User: My target is an HAD-IA family hydrolase from Eubacteriaceae: MSEIKGVVFDMDGVIIDSEPTHFECNIRTLMDFNVISTYSDFEKYVGVADHVMWASIISENNLDTTVEKIIEKQDQHREILFKKESIKAVDGTINLIKLLSEKKYKIGLASSSPRNFINMILKELEISKYFDAVVSGNEVVRSKPEPDIYIKAASQIGVEPRLCVAIEDAKNGVHAAKSAGMFTIGFKNVNSGNQDLSSAHKIIYHMNEVMEILFP
The starting design is a 91-residue minibinder: MTKKEKTLEKLEELLKDIEKLFEKFIKKGPKTPEMEEMFEQAKKKYLEVLRIHYTGDHSDEELEELYEQAKDIKKALKKLLKKVKKYEDDN

In silico complex, binder last:
């Protein structure tokens, strides 16, 4: 990868090992609306913005509520669950971010999460300073698997998508990054559900493999 | 099939039974503060079982303990449904 200039990270499942906590949050939220669910019900939504996911769930279950009311409840559960647990980075990701910064790569974040949640995570991990741009799913028109978030991230870090590598843990995110024209690394995180990463250009099982892909 | 695989299959079947019992109770709703408390406790235990089941790698002993916890949830929901039926019969 001799001409790569930028690296764009997904957050959940890539920077923090947070997908189980999000699944629990969503299960608790549906319980408030008298719907019982399990983790597998949410696997297809990994990487999808909350408003898109809830619109689909409301329609599928004929819920008598609005996306806004569900998100309000979801935010309450999210606050409780993430306050009670230590925020833990995915092994090797912080070291990778620091190495990429030392090597003068432009570093972007493309997360379907709300911006205030993203900012909280980056602050807690003390890594905000390494990111040249941060894009929230709430700041683009179309959610993953559409490429919008990755195109915007590339633009904000000032690097053409074809000169970027994306790191994703979810089927929807891999499709979004590939559709944006990025070389896409699928990170196999066992806690992200049974994600089909086969469309990725490379599949890795630990973040220390990324530098070998960039510098073979 | 390994012992672990058989226990996992039994656990998955048990979780489906629990989901159906939850759905039955939700349709009726709690009738008393005691029923509300019982329902809330069953929900908390169910969420704990789901989190443990879907995260981490488990020993055979841990998986057997998880299965026993799920059995207790099923028993609690059956007891709750009996209380609702008695309340309905008395009113």
């Amino acid at each position: 990868m001799s001409e790569i200039k930028g690296v764009v990270f997904d957050m959940d499942g890539v920077i923090i090992d947070s997908e189980p906590t999000h699944f629990e949050c969503n299960i608790r939220t549906l319980m408030d609306f008298n719907v019982i669910s399990t983790y597998s019900d949410f696997e297809k939504y990994v990487g999808v913005a909350d408003h898109v996911m809830w619109a689909s769930i409301i329609s599928e279950n004929n819920l008598d509520t609005t996306v806004e009311k569900i998100i309000e409840k979801q935010d309450q559960h999210r606050e409780i669950l993430f306050k009670k647990e230590s925020i833990k980075a995915v092994d090797g990701t912080i070291n990778l971010i620091k190495l990429l910064s030392e090597k003068k790569y432009k570093i972007g974040l493309a997360s379907s999460s709300p911006r205030n949640f993203i900012n909280m995570i980056l602050k807690e991990l003390e890594i905000s300073k390494y990111f040249d741009a941060v894009v929230s799913g709430n700041e683009v028109v179309r959610s993953k698997p559409e490429p919008d978030i990755y195109i915007k991230a590339a633009s904000q870090i000032g690097v053409e998508p074809r000169l970027c590598v994306a790191i994703e843990d979810a089927k929807n995110g891999v499709h979004a990054a590939k559709s944006a024209g990025m070389f896409t690394i699928g990170f196999k995180n066992v806690n992200s559900g049974n994600q089909d990463l086969s469309s990725a250009h490379k599949i890795i099982y630990h973040m220390n493999e990324v530098m070998e892909i960039l510098f073979p | 099939m390994t012992k672990k695989e058989k226990t996992l299959e039994k656990l998955e079947e048990l979780l489906k039974d629990i989901e159906k019992l939850f759905e039955k109770f939700i349709k009726k709703g709690p009738k008393t503060p005691e029923m509300e408390e019982m329902f809330e406790q069953a929900k908390k235990k169910y969420l704990e079982v789901l989190r443990i089941h879907y995260t981490g790698d488990h020993s055979d002993e841990e998986l057997e303990e998880l299965y026993e916890q799920a059995k207790d949830i099923k028993k609690a929901l059956k007891k709750l449904l009996k209380k609702v039926k008695k309340y309905e019969d008395d009113n």
Where does it sit?

Reply: The site combines a hydrophobic patch, including the target's I27, M31, I36 and Y39, with charged residues such as E24, R28 and E85. The binder's first helix lies against the loop carrying I36, and its second helix makes the other contacts. All the structures and binding effects here are computed predictions, and none is a laboratory measurement.

User: What do K43L and Y46R do to the binder?

Reply: Predicted binding is reduced. Both second-helix residues originally rest on the target's M31, with Y46 also reaching its I36. The variant has no reliable pose, but arginine's charge may suit that greasy surface poorly.

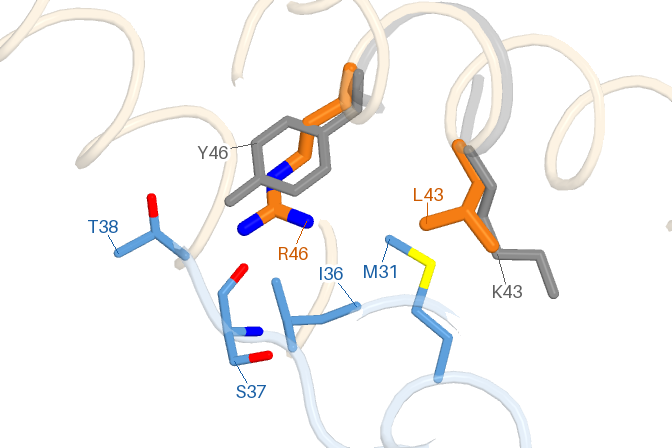
K43L and Y46R are overlaid on the earlier pose, with old side chains gray, new ones orange and target residues, including M31 and I36, blue. Here and below, any dashes link polar atoms that lie close in one sampled model; the discussion ignores those that don't recur across predictions.

User: What about L50S with Y54E?

Reply: Predicted affinity is much lower. In the start, these two second-helix residues lean on the target's Y39. The new contacts are uncertain, though a small hydroxyl and an acid probably cover that ring less well.

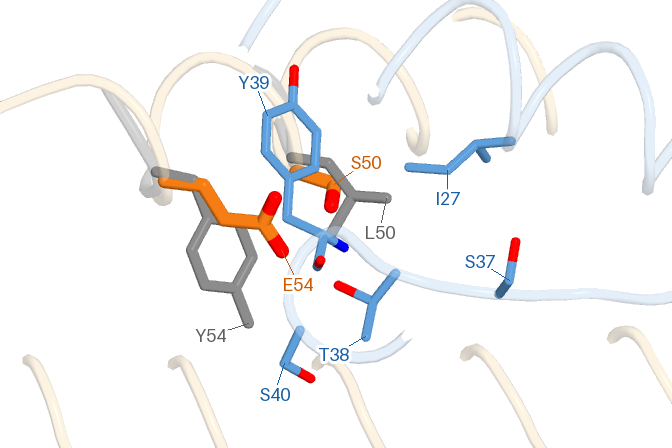
L50S and Y54E are laid onto the earlier pose near target I27 and Y39.

User: And E19D, Y46F and R51F?

Reply: This step is predicted to weaken binding greatly, and the variant cannot be placed confidently. Originally, E19 and Y46 meet target I36, while R51 hydrogen-bonds to target T21 and forms salt bridges with E24 and E85. Phenylalanine can make none of those polar bonds, so R51F is a plausible cause.

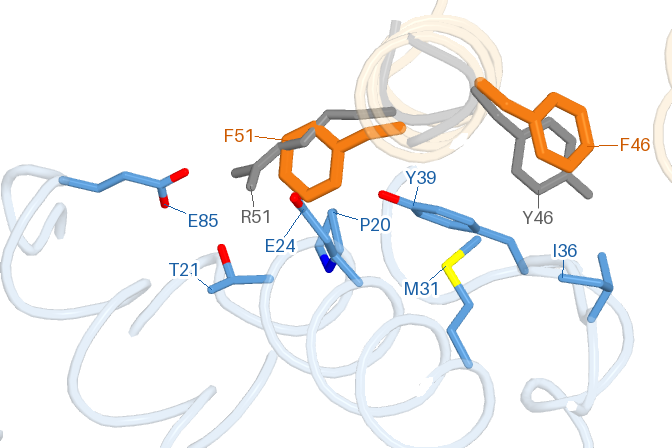
R51F and Y46F appear on the earlier pose with target T21, E24, M31 and E85.

User: How does L47G with Y54L fare?

Reply: It is expected to be a far weaker binder. L47, in the second helix, normally fits against target I27, R28 and M31, and Y54 against target Y39. No dependable pose emerges, but glycine likely leaves a gap and loosens the helix.

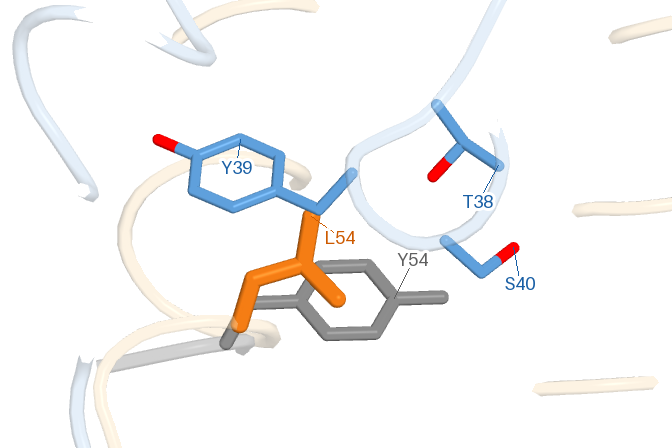
Y54L is superimposed on the earlier pose beside target T38, Y39 and S40.

User: What happens with I26G and L50V?

Reply: Predicted binding is sharply reduced. The first helix's I26 starts against target N34 and I36, and L50 against target Y39. Shrinking both may remove useful hydrophobic surface, although the new interface is unresolved.

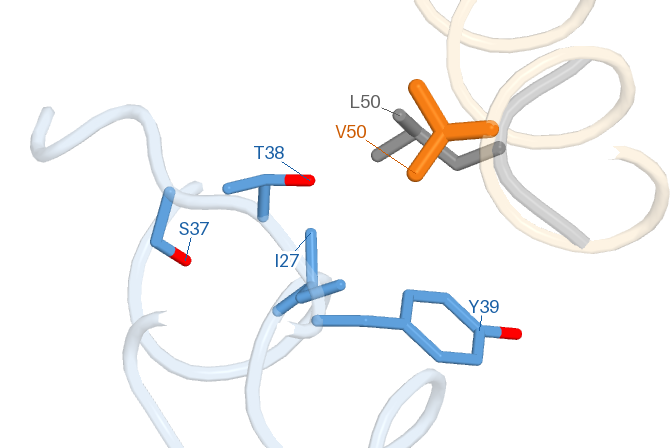
L50V is set on the earlier pose near target I27 and Y39.

User: And I26Y with K43G?

Reply: Predicted affinity is lower. A bulkier ring replaces the isoleucine beside target N34 and I36, and the side chain that met target M31 disappears. Either could matter, and there is no trustworthy pose to distinguish them.

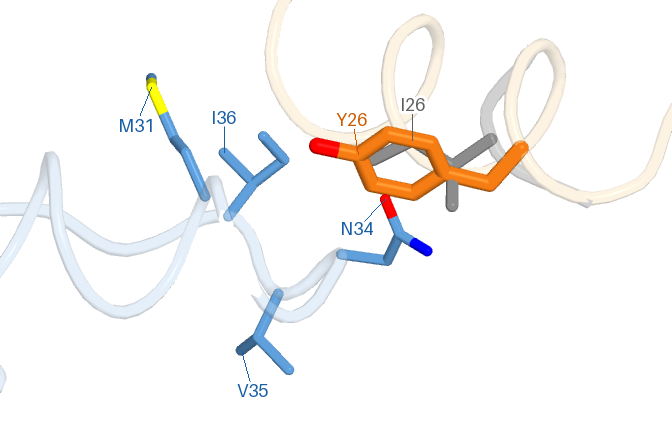
I26Y is overlaid on the earlier pose by target N34, V35 and I36.

User: What about L47Y and L50R?

Reply: The pair is predicted to be harmful, so the start remains the running best. Between them, the leucines cover target I27, R28, M31 and Y39. Where their replacements sit is unclear, but a charge at binder position 50 may be hard to bury.

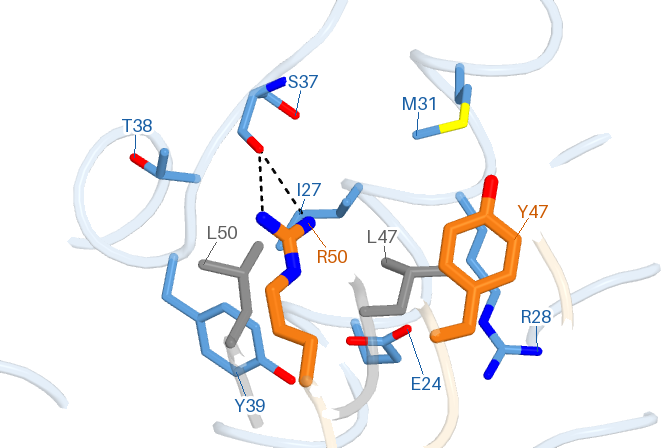
L47Y and L50R are shown with target I27, R28, M31 and Y39.

User: What about L47Y and T55E?

Reply: Predicted binding is greatly improved, making this the running best. Y47 keeps leucine's contacts with target I27, R28 and M31, while E55, further along the helix, only grazes the target P20 that threonine rested on. Elsewhere, the binder's F22, R51 and Y54 gain contacts with target M31, Y39 and N191, respectively. This suggests a snugger overall fit, though neither change can be credited alone.

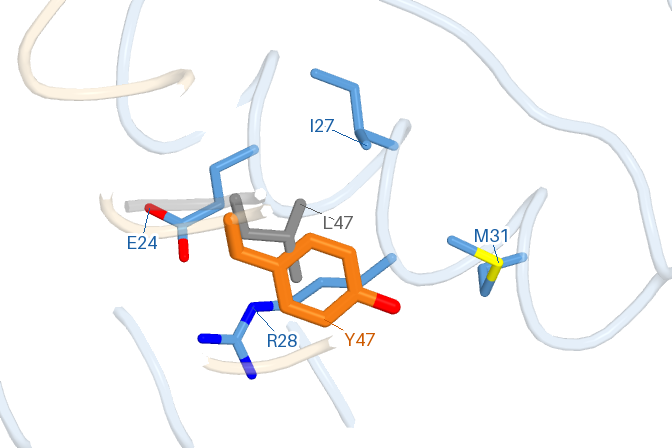
L47Y is shown among target E24, I27, R28 and M31.

User: From there, what do F22L, Y47E and E55V do?

Reply: They are predicted to weaken binding severely, leaving no convincing pose. Beforehand, F22 covers target M31 and I36, and E55 skims target P20. Replacing Y47 with an acid probably sacrifices packing on target I27 and M31.

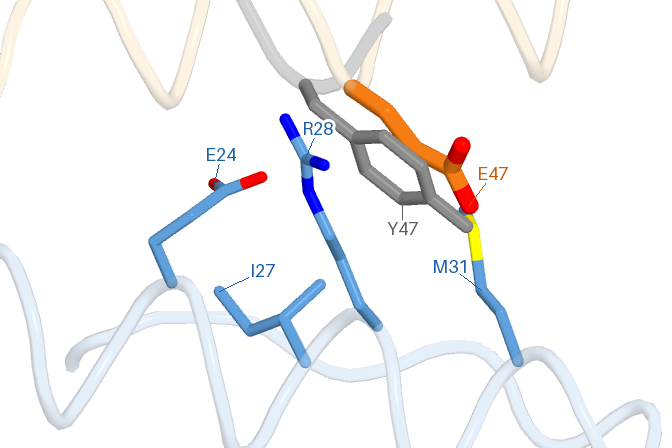
Y47E is drawn with target E24, I27, R28 and M31.

User: How about E23D with Y46T?

Reply: Predicted affinity is far lower. E23, in the first helix, hardly reaches target I36, whereas Y46 lies on both M31 and I36. Threonine may be too short to substitute, but the variant's placement is uncertain.

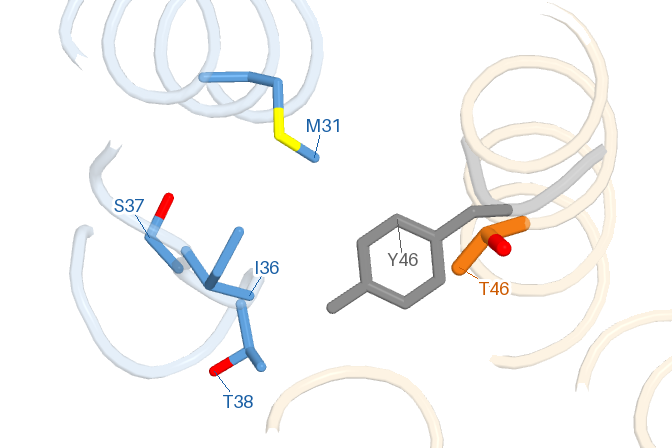
Y46T is laid onto the earlier pose beside target M31 and I36.

User: And E23I, R51K and Y54H?

Reply: This is expected to be a much weaker binder. I23 does settle onto target I36, but the binder's I26 loses that contact. K51 retains only the salt bridge to target E85, giving up P20, T21, E24 and Y39. H54 keeps target Y39 but loses tyrosine's packing on P20, F23 and N191 and its hydrogen bonds to the N191 and G193 backbone. Those losses likely outweigh the gain.

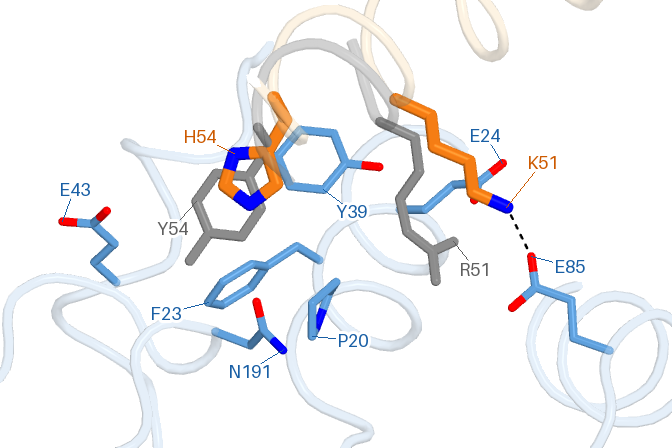
Y54H and R51K appear with target P20, F23, E24, Y39, E85 and N191.

User: What comes of F39W and L50Q?

Reply: Predicted affinity is higher, and both changes enter the running best. In the second helix, W39 brushes target M31, where phenylalanine had no steady contact. Q50 keeps target Y39 but loses I27, which leucine reached in the previous running best. The binder's I26 and Y46 also lose target I36 and M31, respectively. These contacts do not explain the improvement.

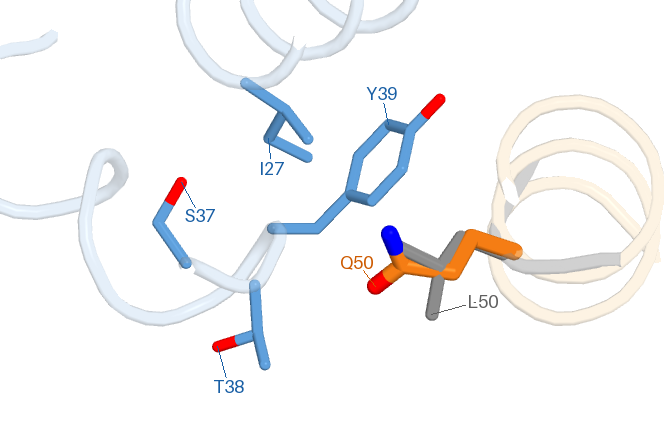
L50Q is shown near target I27 and Y39.

User: How do Y47I and Q50W fare?

Reply: They are predicted to be very harmful. In the running best, Y47 lies against target I27 and R28, and Q50 against target Y39. Isoleucine may cover too little or tryptophan may crowd the site, but no reliable pose settles it.

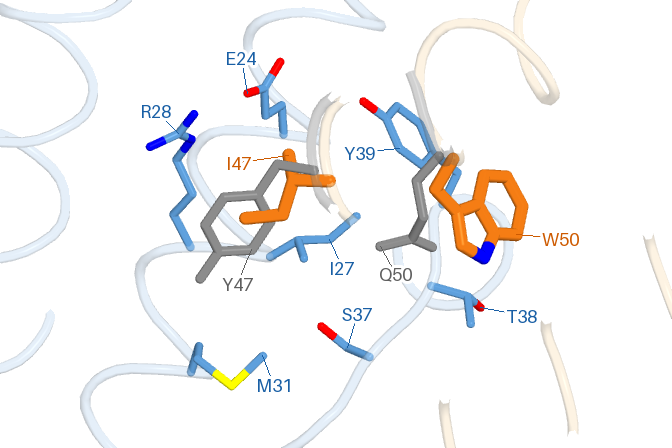
Y47I and Q50W are placed on the earlier pose with target I27, R28 and Y39.

User: And Q50F with R51F?

Reply: Predicted binding is greatly reduced, and the binder's position becomes uncertain. Both original residues touch target Y39, and R51 also bonds to target T21, E24 and E85. As with the earlier R51F variant, losing that polar network is a likely cost.

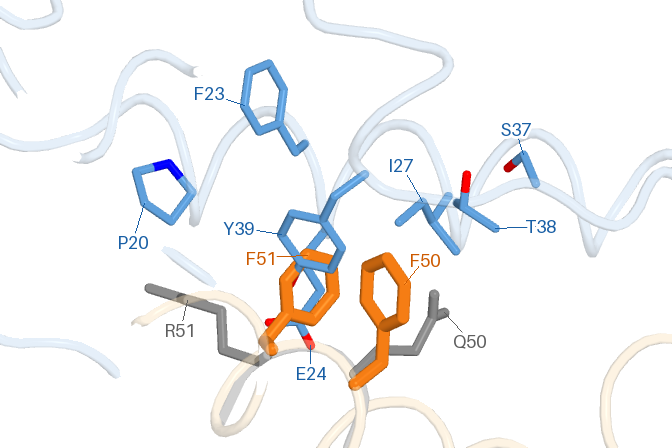
Q50F and R51F are overlaid on the earlier pose near target P20, E24 and Y39.

User: What about Y47F and R51N?

Reply: Predicted affinity is much lower. F47 keeps target I27 and R28 and adds M31, which the binder's Y46 also regains. N51, however, trades arginine's whole network for a hydrogen bond to target Y39. The binder's Y54 gains a hydrogen bond to target E43 but loses its bond to the N191 backbone. With packing at position 47 preserved, R51N looks the likelier cause.

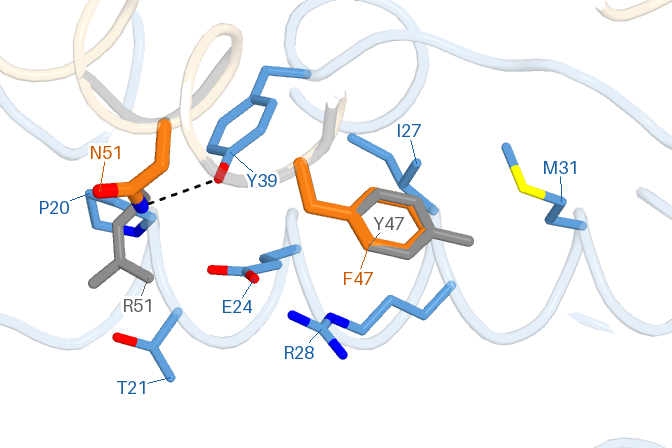
R51N and Y47F are drawn with target T21, E24, I27, R28 and Y39.

User: What do F22L, K44E and Q50L do?

Reply: They are predicted to strengthen binding and are carried forward. L22 keeps target I36 but releases M31, against which the binder's W39 and Y46 now pack. In the second helix, E44 forms a salt bridge with target R28, where lysine had no steady partner, and L50 adds target I27 to Y39. These gains may offset R51 losing its packing on target T21 and approaching the target's positive K88.

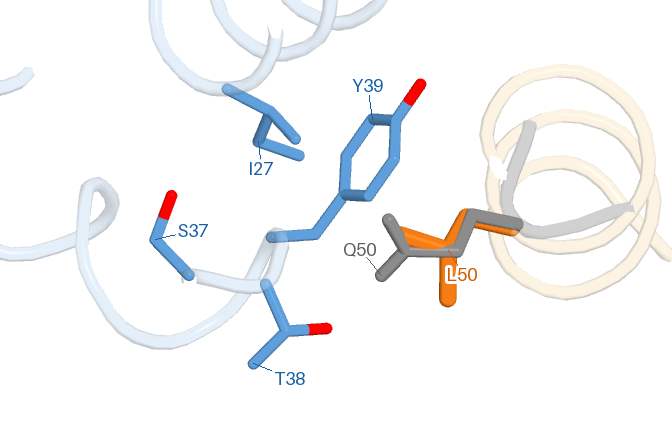
Q50L is shown beside target I27 and Y39.

User: Which design comes out best overall?

Reply: The one carrying F22L, F39W, K44E, L47Y and T55E, which has a confidently modelled interface and far higher predicted affinity than the start: MTKKEKTLEKLEELLKDIEKLLEKFIKKGPKTPEMEEMWEQAKEKYYEVLRIHYEGDHSDEELEELYEQAKDIKKALKKLLKKVKKYEDDN

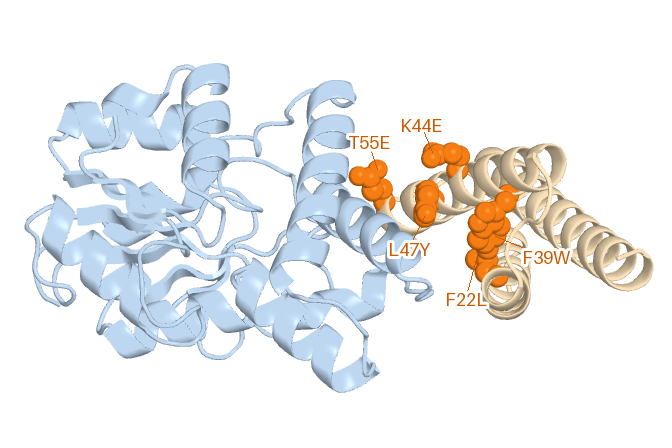
The whole complex shows the target in pale blue and the binder in pale orange, with side chains that differ from the start as orange spheres.

User: What does this target want from a binder?

Reply: Every step combines changes, so individual preferences are inferences. The predictions favor arginine at binder position 51, bonding to target T21, E24 and E85, and tyrosine at 54, covering target P20, F23 and Y39 while reaching the N191 and G193 backbone.

They also favor broad hydrophobic cover: the binder's W39, Y46 and Y47 around target M31, its L50 on target I27 and Y39, and its L22 and I26 along the target's N34 to I36 loop. Glutamine at 50 and phenylalanine at 22 appear tolerated. Glutamates at binder positions 44 and 55 complement target R28 and K88.

The predictions disfavor variants that replace the binder's R51 or Y54, put glycine in its contact helices, or bring small or charged side chains to positions 46, 47 and 50. Large aromatics at 50 likewise appear only in variants predicted to bind much more weakly.